The target is a winged helix-turn-helix domain-containing protein from Micrococcales.

Target sequence: MPNWEGFMIPTLRVLDDGIVRHWREFQPLVADAARLTETQKQEMLPSGSQVKYENRIGWAVSFLTNVGALSRPKRGHYTITDAGRQLISLFPGGVRERDIRRAPGWLRGVR

Starting minibinder sequence: ESFRARVLRRLRNLLESVPPSYTRIRRRLRRLIRRVERGEIDVGRIRRFGKMLEDRFGFQDQIEQVLELVNQ

In silico complex, binder last:
């Protein structure tokens, strides 16, 4: 099972068509894009409060929105930005938070 | 179930949901949990912490569940 960073590029790819989608709609698509097994899709956080992969995608979405790679036009709805498409181009095999922090100034979209 | 127990459960669920790499947030959350365990239930402090997380990270189920409880 990928950590939360491992869901960043799969999330961007799922949203790359620019359509605004609700997280309930795109999280299963992200799980498939990340090639999760059925066993991994059923795994829960220890408390049983949340599905583990949904938790990890949620943090990836939150971080990507915070750094401008996604936009959130209304509550629970997201789409990709030009900065998000730059991340896919720069890191087609995956990206970590550290990789983004090492790009000072940082993603193109902050201009 | 007591208000203290409900607060503790939601804070512990939130702590569990936060990625391990956010060590400062996790440390602050553990301190907040310890305060509530000792009976120091400061709703205003919990609300400010939850709002800070919401402002910084956006929508997250576990953040919203904490805010829902302390905004009532």
């Amino acid at each position: 099972m990928p950590n939360w960073e491992g869901f960043m590029i799969p999330t961007l790819r799922v949203l790359d068509d620019g359509i605004v989608r609700h997280w309930r709609e795109f999280q299963p698509l992200v799980a498939d894009a990340a090639r999760l097994t059925e066993t991994q899709k059923q795994e829960m956080l220890p408390s049983g409060s949340q599905v583990k992969y949904e938790n990890r995608i949620g943090w990836a979405v939150s971080f990507l929105t915070n750094v401008g790679a996604l936009s959130r036009p209304k509550r629970g709805h997201y789409t990709i930005t030009d900065a998000g498409r730059q991340l896919i181009s720069l890191f087609p095999g995956g990206v970590r938070e550290r990789d983004i922090r090492r790009a000072p100034g940082w993603l193109r979209g902050v201009r | 179930e007591s208000f203290r127990a409900r607060v503790l459960r939601r804070l512990r669920n939130l702590l569990e949901s936060v990625p391990p790499s956010y060590t400062r947030i996790r440390r602050r959350l553990r301190r907040l949990i310890r305060r509530v365990e000792r009976g120091e239930i400061d709703v205003g402090r919990i609300r400010r912490f939850g709002k800070m997380l919401e402002d910084r990270f956006g929508f997250q189920d576990q953040i919203e569940q904490v805010l829902e409880l302390v905004n009532q």

All structures and outcomes described here come from computational prediction, not measurement, and real binding may differ.

In round 1, the Glu16→Asn variant's predicted affinity for the target decreases. Glu16, in the binder's first helix, lies against the target's Leu45, Pro46 and Ser47 and hydrogen bonds to both the backbone and side chain of Ser47. Asparagine is shorter and uncharged, so it may hold this loop less well. The variant cannot be placed reliably on the target, and the starting design stays.

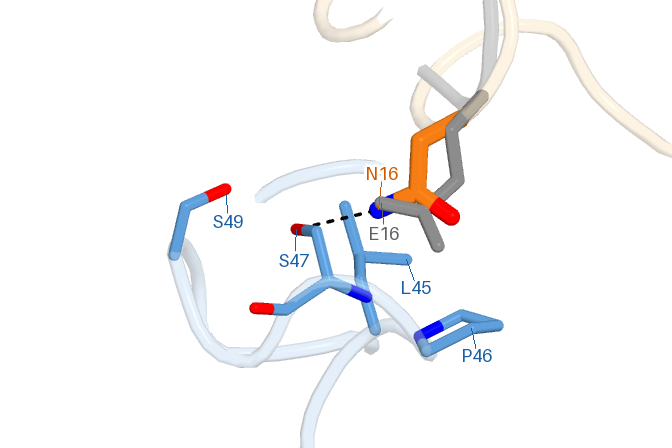
Glu16→Asn beside target Leu45, Pro46 and Ser47, with the old side chain gray, the new one orange and target residues blue. Only one of the repeated predictions is pictured each time, with dashes for its possible hydrogen bonds; the text goes by what most predictions agree on, which may be fewer bonds.

In round 2, the Gln60→Asp + Gln62→Glu + Glu64→Met change is expected to hurt binding. Binder Gln60, in the loop before helix 4, rests on target Trp59. Within that helix, Gln62 only grazes target Gln50, and Glu64 has no lasting contact. Shortening residue 60 could cost the tryptophan contact, but no dependable complex emerges and the three mutations cannot be separated.

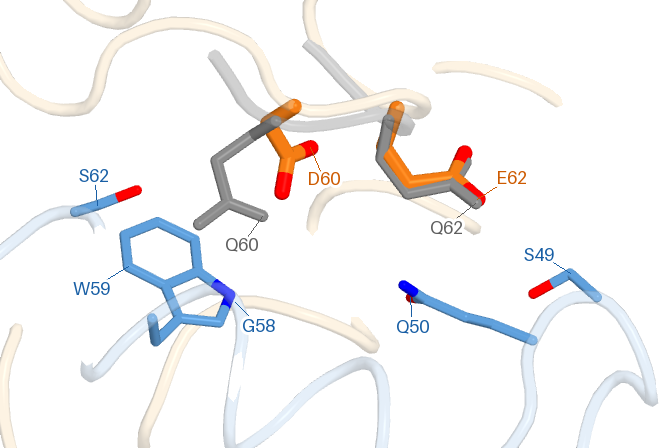
Gln60→Asp + Gln62→Glu laid onto the earlier pose, near target Gln50, Trp59 and Ser62.

Round 3 tries Glu16→Asp + Gln60→Pro + Asp61→Glu, and the predicted binding outlook is likely negative. The position of the binder becomes uncertain. Aspartate shortens the reach toward target Ser47, while proline stiffens the loop that meets target Trp59, and either could matter. Binder Asp61 has no regular target contact to lose.

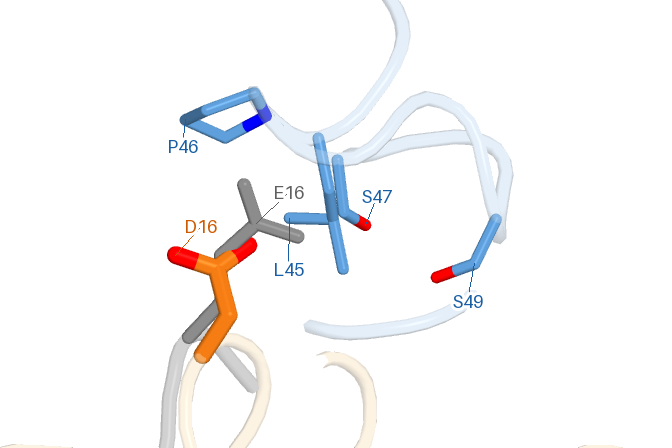
Glu16→Asp beside target Leu45, Pro46, Ser47 and Ser49.

In round 4, owing to Phe57→Arg, the modelled complex weakens. Phe57, in the binder's third helix, sets its ring against target Trp59. A flexible, charged side chain is probably a poor substitute on this aromatic surface, and the prediction settles on no clear arrangement.

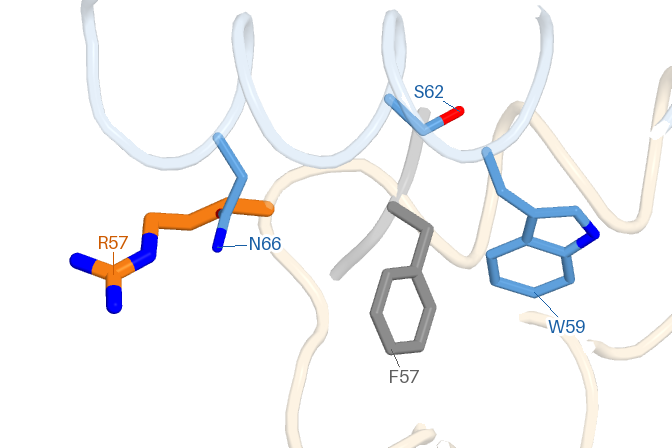
Phe57→Arg laid onto the earlier pose, near target Trp59, Ser62 and Asn66.

If Val18→Leu is made, as in round 5, the binder is predicted to bind the target better. Both residues touch target Trp59 from the loop after helix 1, so the visible gains lie elsewhere. Binder Ser17 adds side-chain hydrogen bonds to target Asn55 and Trp59, and binder Phe57 now reaches target Trp4. The longer leucine may seat the binder more snugly around the tryptophan. This becomes the best design so far.

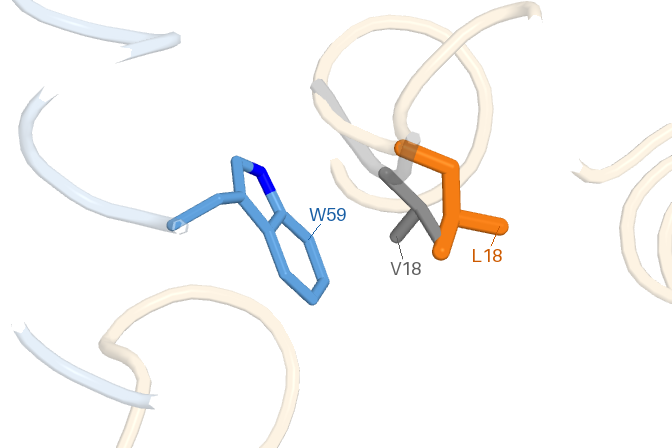
Val18→Leu next to target Trp59.

Round 6 sets Ser17→Met + Phe57→Leu against the best design so far, and the predicted advantage goes to the existing design by a wide margin. Methionine lacks the hydroxyl with which Ser17 bonds to target Asn55 and Trp59. Leucine removes the ring that lies against target Trp4 and Trp59, at a position whose backbone also pairs with that of target Phe63. Either loss could explain why no trustworthy complex forms.

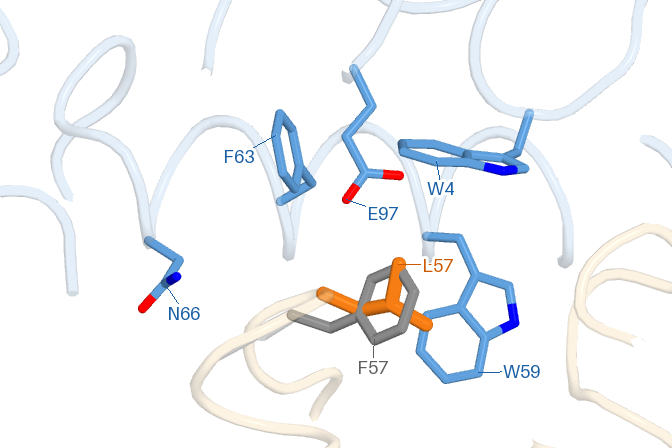
Phe57→Leu among target Trp4, Trp59 and Phe63.

In round 7, the Leu18→Val + Asp55→Met variant's computed affinity falls. Valine still touches target Trp59, and binder Tyr22 now does too, but the Ser17 side-chain bonds gained with leucine disappear. In helix 3, residue 55 loses its backbone hydrogen bond to target Asn66, and binder Arg56 loses one to target Arg101. The result fits a preference for Leu18, although Met55 may share the blame.

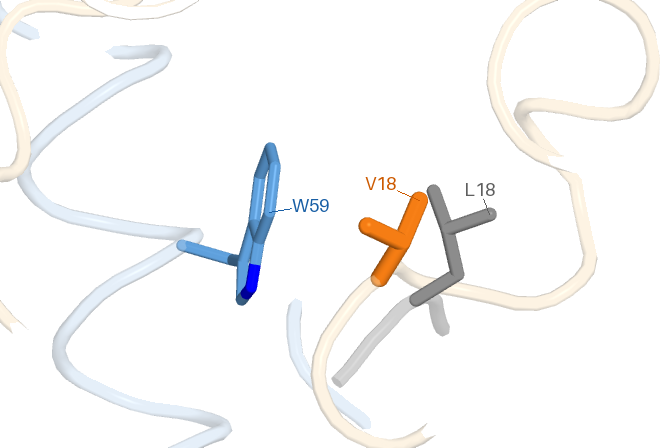
Leu18→Val next to target Trp59.

In round 8, the Pro20→Glu + Phe59→His change is predicted to help binding. Binder Pro20, in the loop after helix 1, hardly meets target Arg56, whereas glutamate forms a salt bridge with it. Binder His59, in the loop after helix 3, keeps the backbone hydrogen bond to target Ser62 and also leans on target Arg72. The charge pair is an appealing explanation, but neither mutation is tested alone. Both are carried forward.

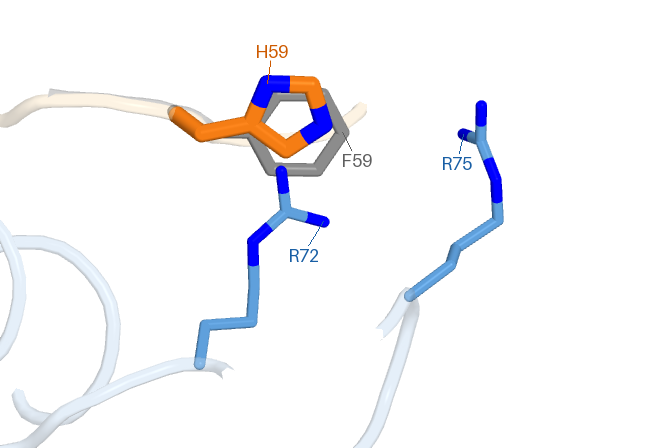
Phe59→His near target Arg72 and Arg75.

For round 9, Tyr22→Val + Gln60→Glu + Ile63→Leu, the predicted binding outlook is likely positive. Binder loop residue 22 gives up a hydrogen bond to target Glu97 and most of its contact with target Trp4. Glu60 stays on target Trp59 but leaves Ser62, and Leu63 in helix 4 no longer rests on Trp59 as isoleucine does. These losses do not explain the improvement. All three mutations enter the best design so far.

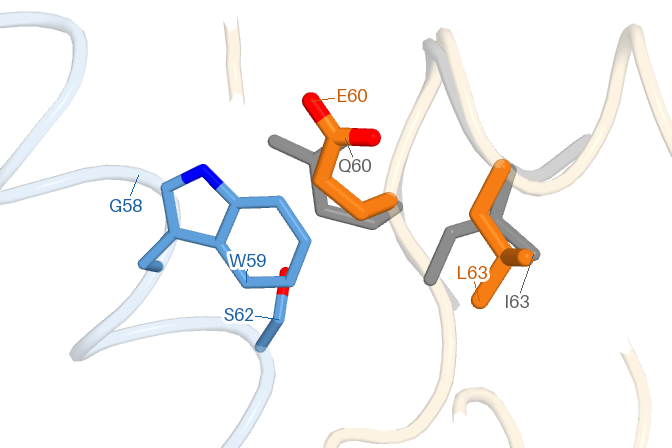
Gln60→Glu + Ile63→Leu near target Gly58, Trp59 and Ser62.

In round 10, owing to Leu14→Tyr, the complex is expected to weaken sharply. This helix 1 position only brushes target Trp59 with either side chain. Binder Glu16 gains contact with target Pro46, but Ser17 loses a hydrogen bond to target Trp59, His59 loses its bond to target Ser62, and Glu60 comes off the tryptophan. The bulky ring may disturb the binder's own packing and shift both loops.

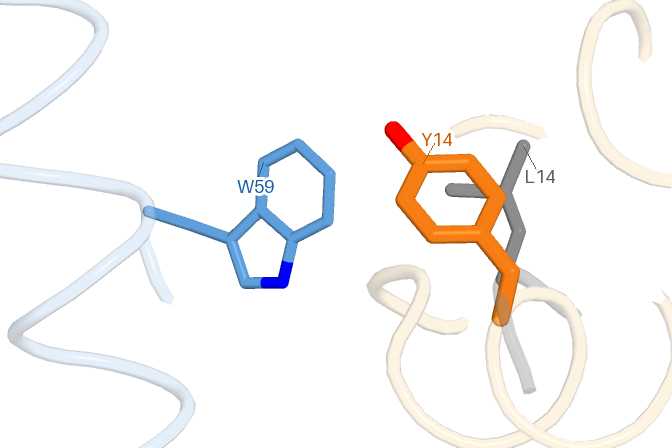
Leu14→Tyr near target Trp59.

If Val22→Tyr is made, in round 11, the binder is predicted to bind much worse. Tyrosine recovers the packing on target Trp4 and the hydrogen bond to target Glu97, and binder Phe57 adds a backbone bond to target Ser62. The contacts therefore do not account for the drop. This single reversal does suggest that Val22 contributes to the gain in round 9, and it shows that more contacts need not mean a better design.

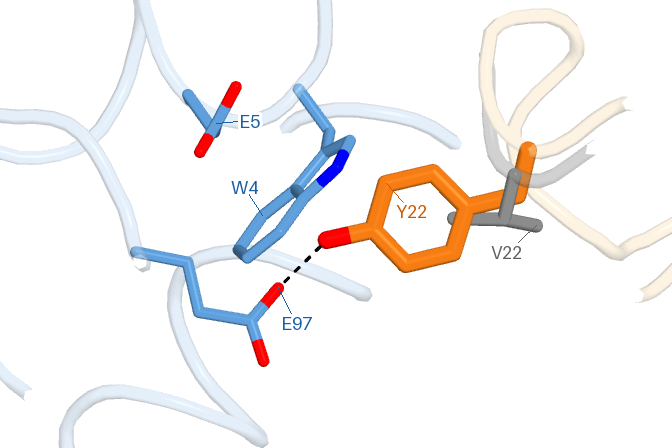
Val22→Tyr near target Trp4, Glu5 and Glu97.

Round 12 compares Glu60→Gln with the best design so far, and predicted binding is about tied. Both side chains lie on target Trp59. They match in length and differ in charge, so the charge seems to matter little here and is unlikely to explain round 9. Glu60 is retained.

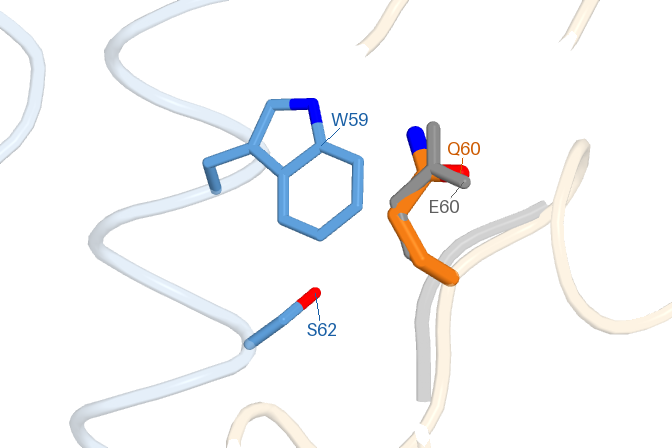
Glu60→Gln beside target Trp59 and Ser62.

In round 13, the Glu16→Asp + Glu60→Leu variant's predicted affinity declines. Asp16 keeps the hydrogen bonds to target Ser47 and adds one to Ser49, but no longer lies against Leu45. Leu60 touches target Trp59 and Ser62, and binder Phe57 gains a backbone bond to Ser62. The lost packing may show why glutamate's extra methylene is useful at position 16, though Leu60 could also be responsible.

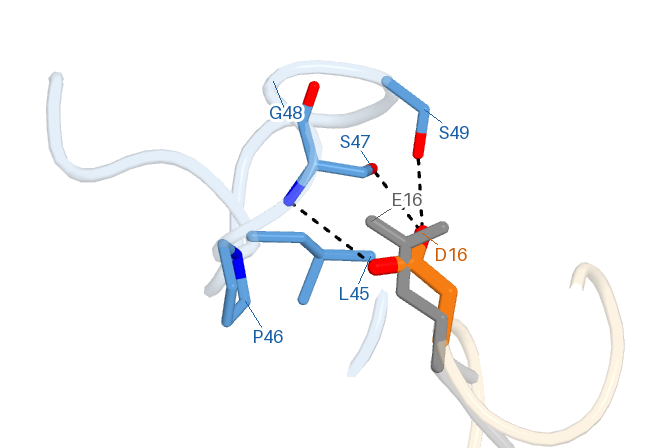
Glu16→Asp along the target loop from Leu45 to Ser49.

In round 14, the Phe57→Asp + Glu60→Asp change is expected to hurt binding severely. Binder Phe57 by now nestles among target Trp4, Trp59 and Phe63, and Glu60 also covers Trp59. Short carboxylates offer little nonpolar surface and are costly to shield from water. That plausibly explains the lack of a convincing complex, although their separate effects are unknown.

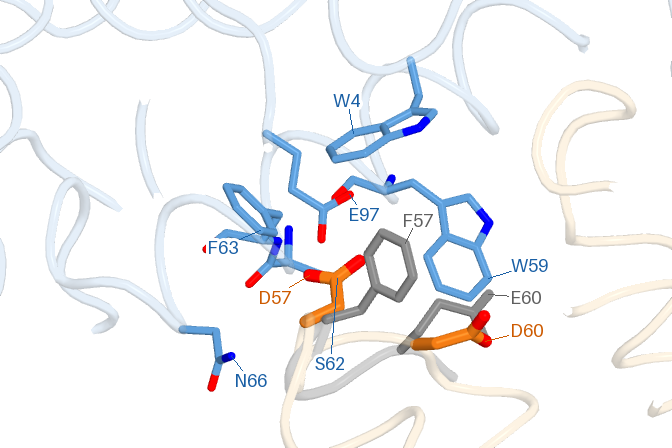
Phe57→Asp + Glu60→Asp laid onto the earlier pose, near target Trp4, Trp59 and Phe63.

For round 15, Glu54→Gln, the predicted binding outlook is likely neutral. This residue in the binder's third helix makes only glancing contact with target Asn66 in either form. Its charge appears to do little for the interface, and Glu54 stays.

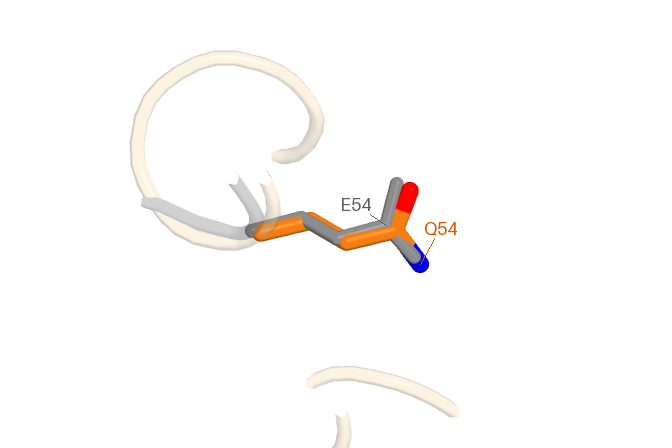
Glu54→Gln, with no target residue close enough to be drawn.

In round 16, owing to Glu16→Arg + Leu18→Val + Ser21→Gly, the modelled complex weakens greatly, with no well-defined placement of the binder. Arginine replaces a hydrogen-bond acceptor at target Ser47 with a larger, positive donor, and valine undoes the round 5 mutation at target Trp59. Glycine may loosen the binder loop where Ser21 skims target Trp4. Any of these could contribute.

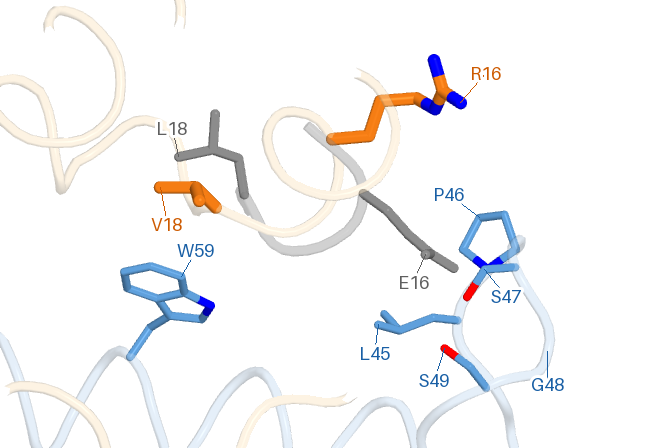
Glu16→Arg + Leu18→Val near target Leu45, Ser47 and Trp59.

If Phe57→Arg is made on the current design, in round 17, binding is predicted to be far worse. As in round 4, the binder cannot be positioned with confidence. Phenylalanine here contacts target Trp4, Trp59 and Phe63 and pairs its backbone with Phe63. The same mutation setting back two different designs supports a need for a hydrophobic ring at this spot.

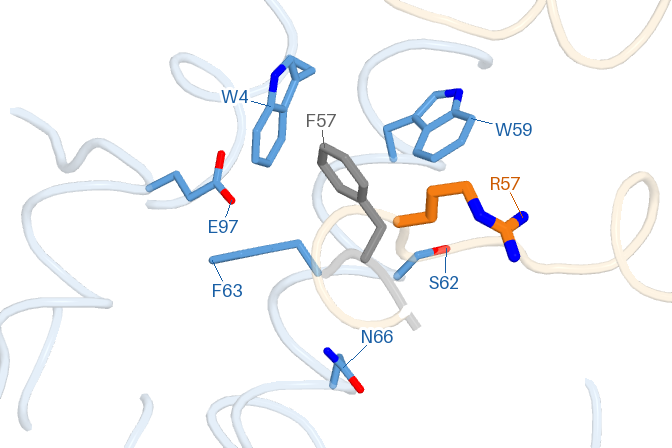
Phe57→Arg laid onto the earlier pose, among target Trp4, Trp59 and Phe63.

Round 18 weighs Glu60→Thr against the best design so far, and the existing design has the predicted advantage. Threonine still meets target Trp59, and binder Phe57 gains a backbone bond to target Ser62, but binder Ser17 loses a hydrogen bond to Trp59. A short, branched side chain may sit against the tryptophan less comfortably than glutamate or glutamine.

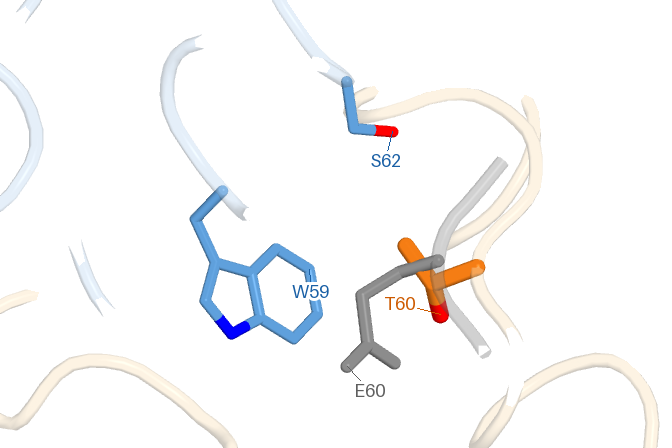
Glu60→Thr beside target Trp59 and Ser62.

The best design overall comes from round 9 and carries Val18→Leu + Pro20→Glu + Tyr22→Val + Phe59→His + Gln60→Glu + Ile63→Leu. It is predicted to bind far better than the starting design, and its interface is modelled with confidence.

Final sequence: ESFRARVLRRLRNLLESLPESVTRIRRRLRRLIRRVERGEIDVGRIRRFGKMLEDRFGHEDQLEQVLELVNQ

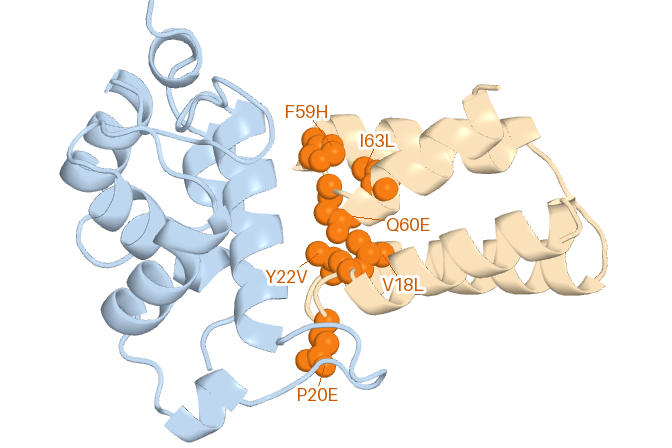
The whole final complex, with the target pale blue, the binder pale orange and side chains that differ from the start as orange spheres.

The predictions favor a binder built around target Trp59 and its aromatic neighbors Trp4 and Phe63. Phenylalanine at binder position 57 contacts all three, and every variant replacing it fares worse. Leu18, Pro19 and residue 60 add further cover on Trp59. Leucine is preferred to valine at 18, while 60 suits a long polar side chain, either glutamate or glutamine.

Polar contacts surround this patch. The predictions favor keeping binder Glu16 on the target's Leu45 and Ser47, and the small, hydroxyl-bearing Ser17 at target Asn55 and Trp59. Binder Glu20 pairs with target Arg56, and the His59 backbone bonds to target Ser62, though the two are only supported together. Binder Asp55 and Arg56 make backbone hydrogen bonds to target Asn66. That arginine also forms a salt bridge with target Glu97, but sits near the like-charged Arg101 and is never varied.

The predictions argue against charge at binder position 57, asparagine at 16, threonine at 60 and tyrosine at 14 or 22. At 22 they prefer the small valine, even though it touches the target less.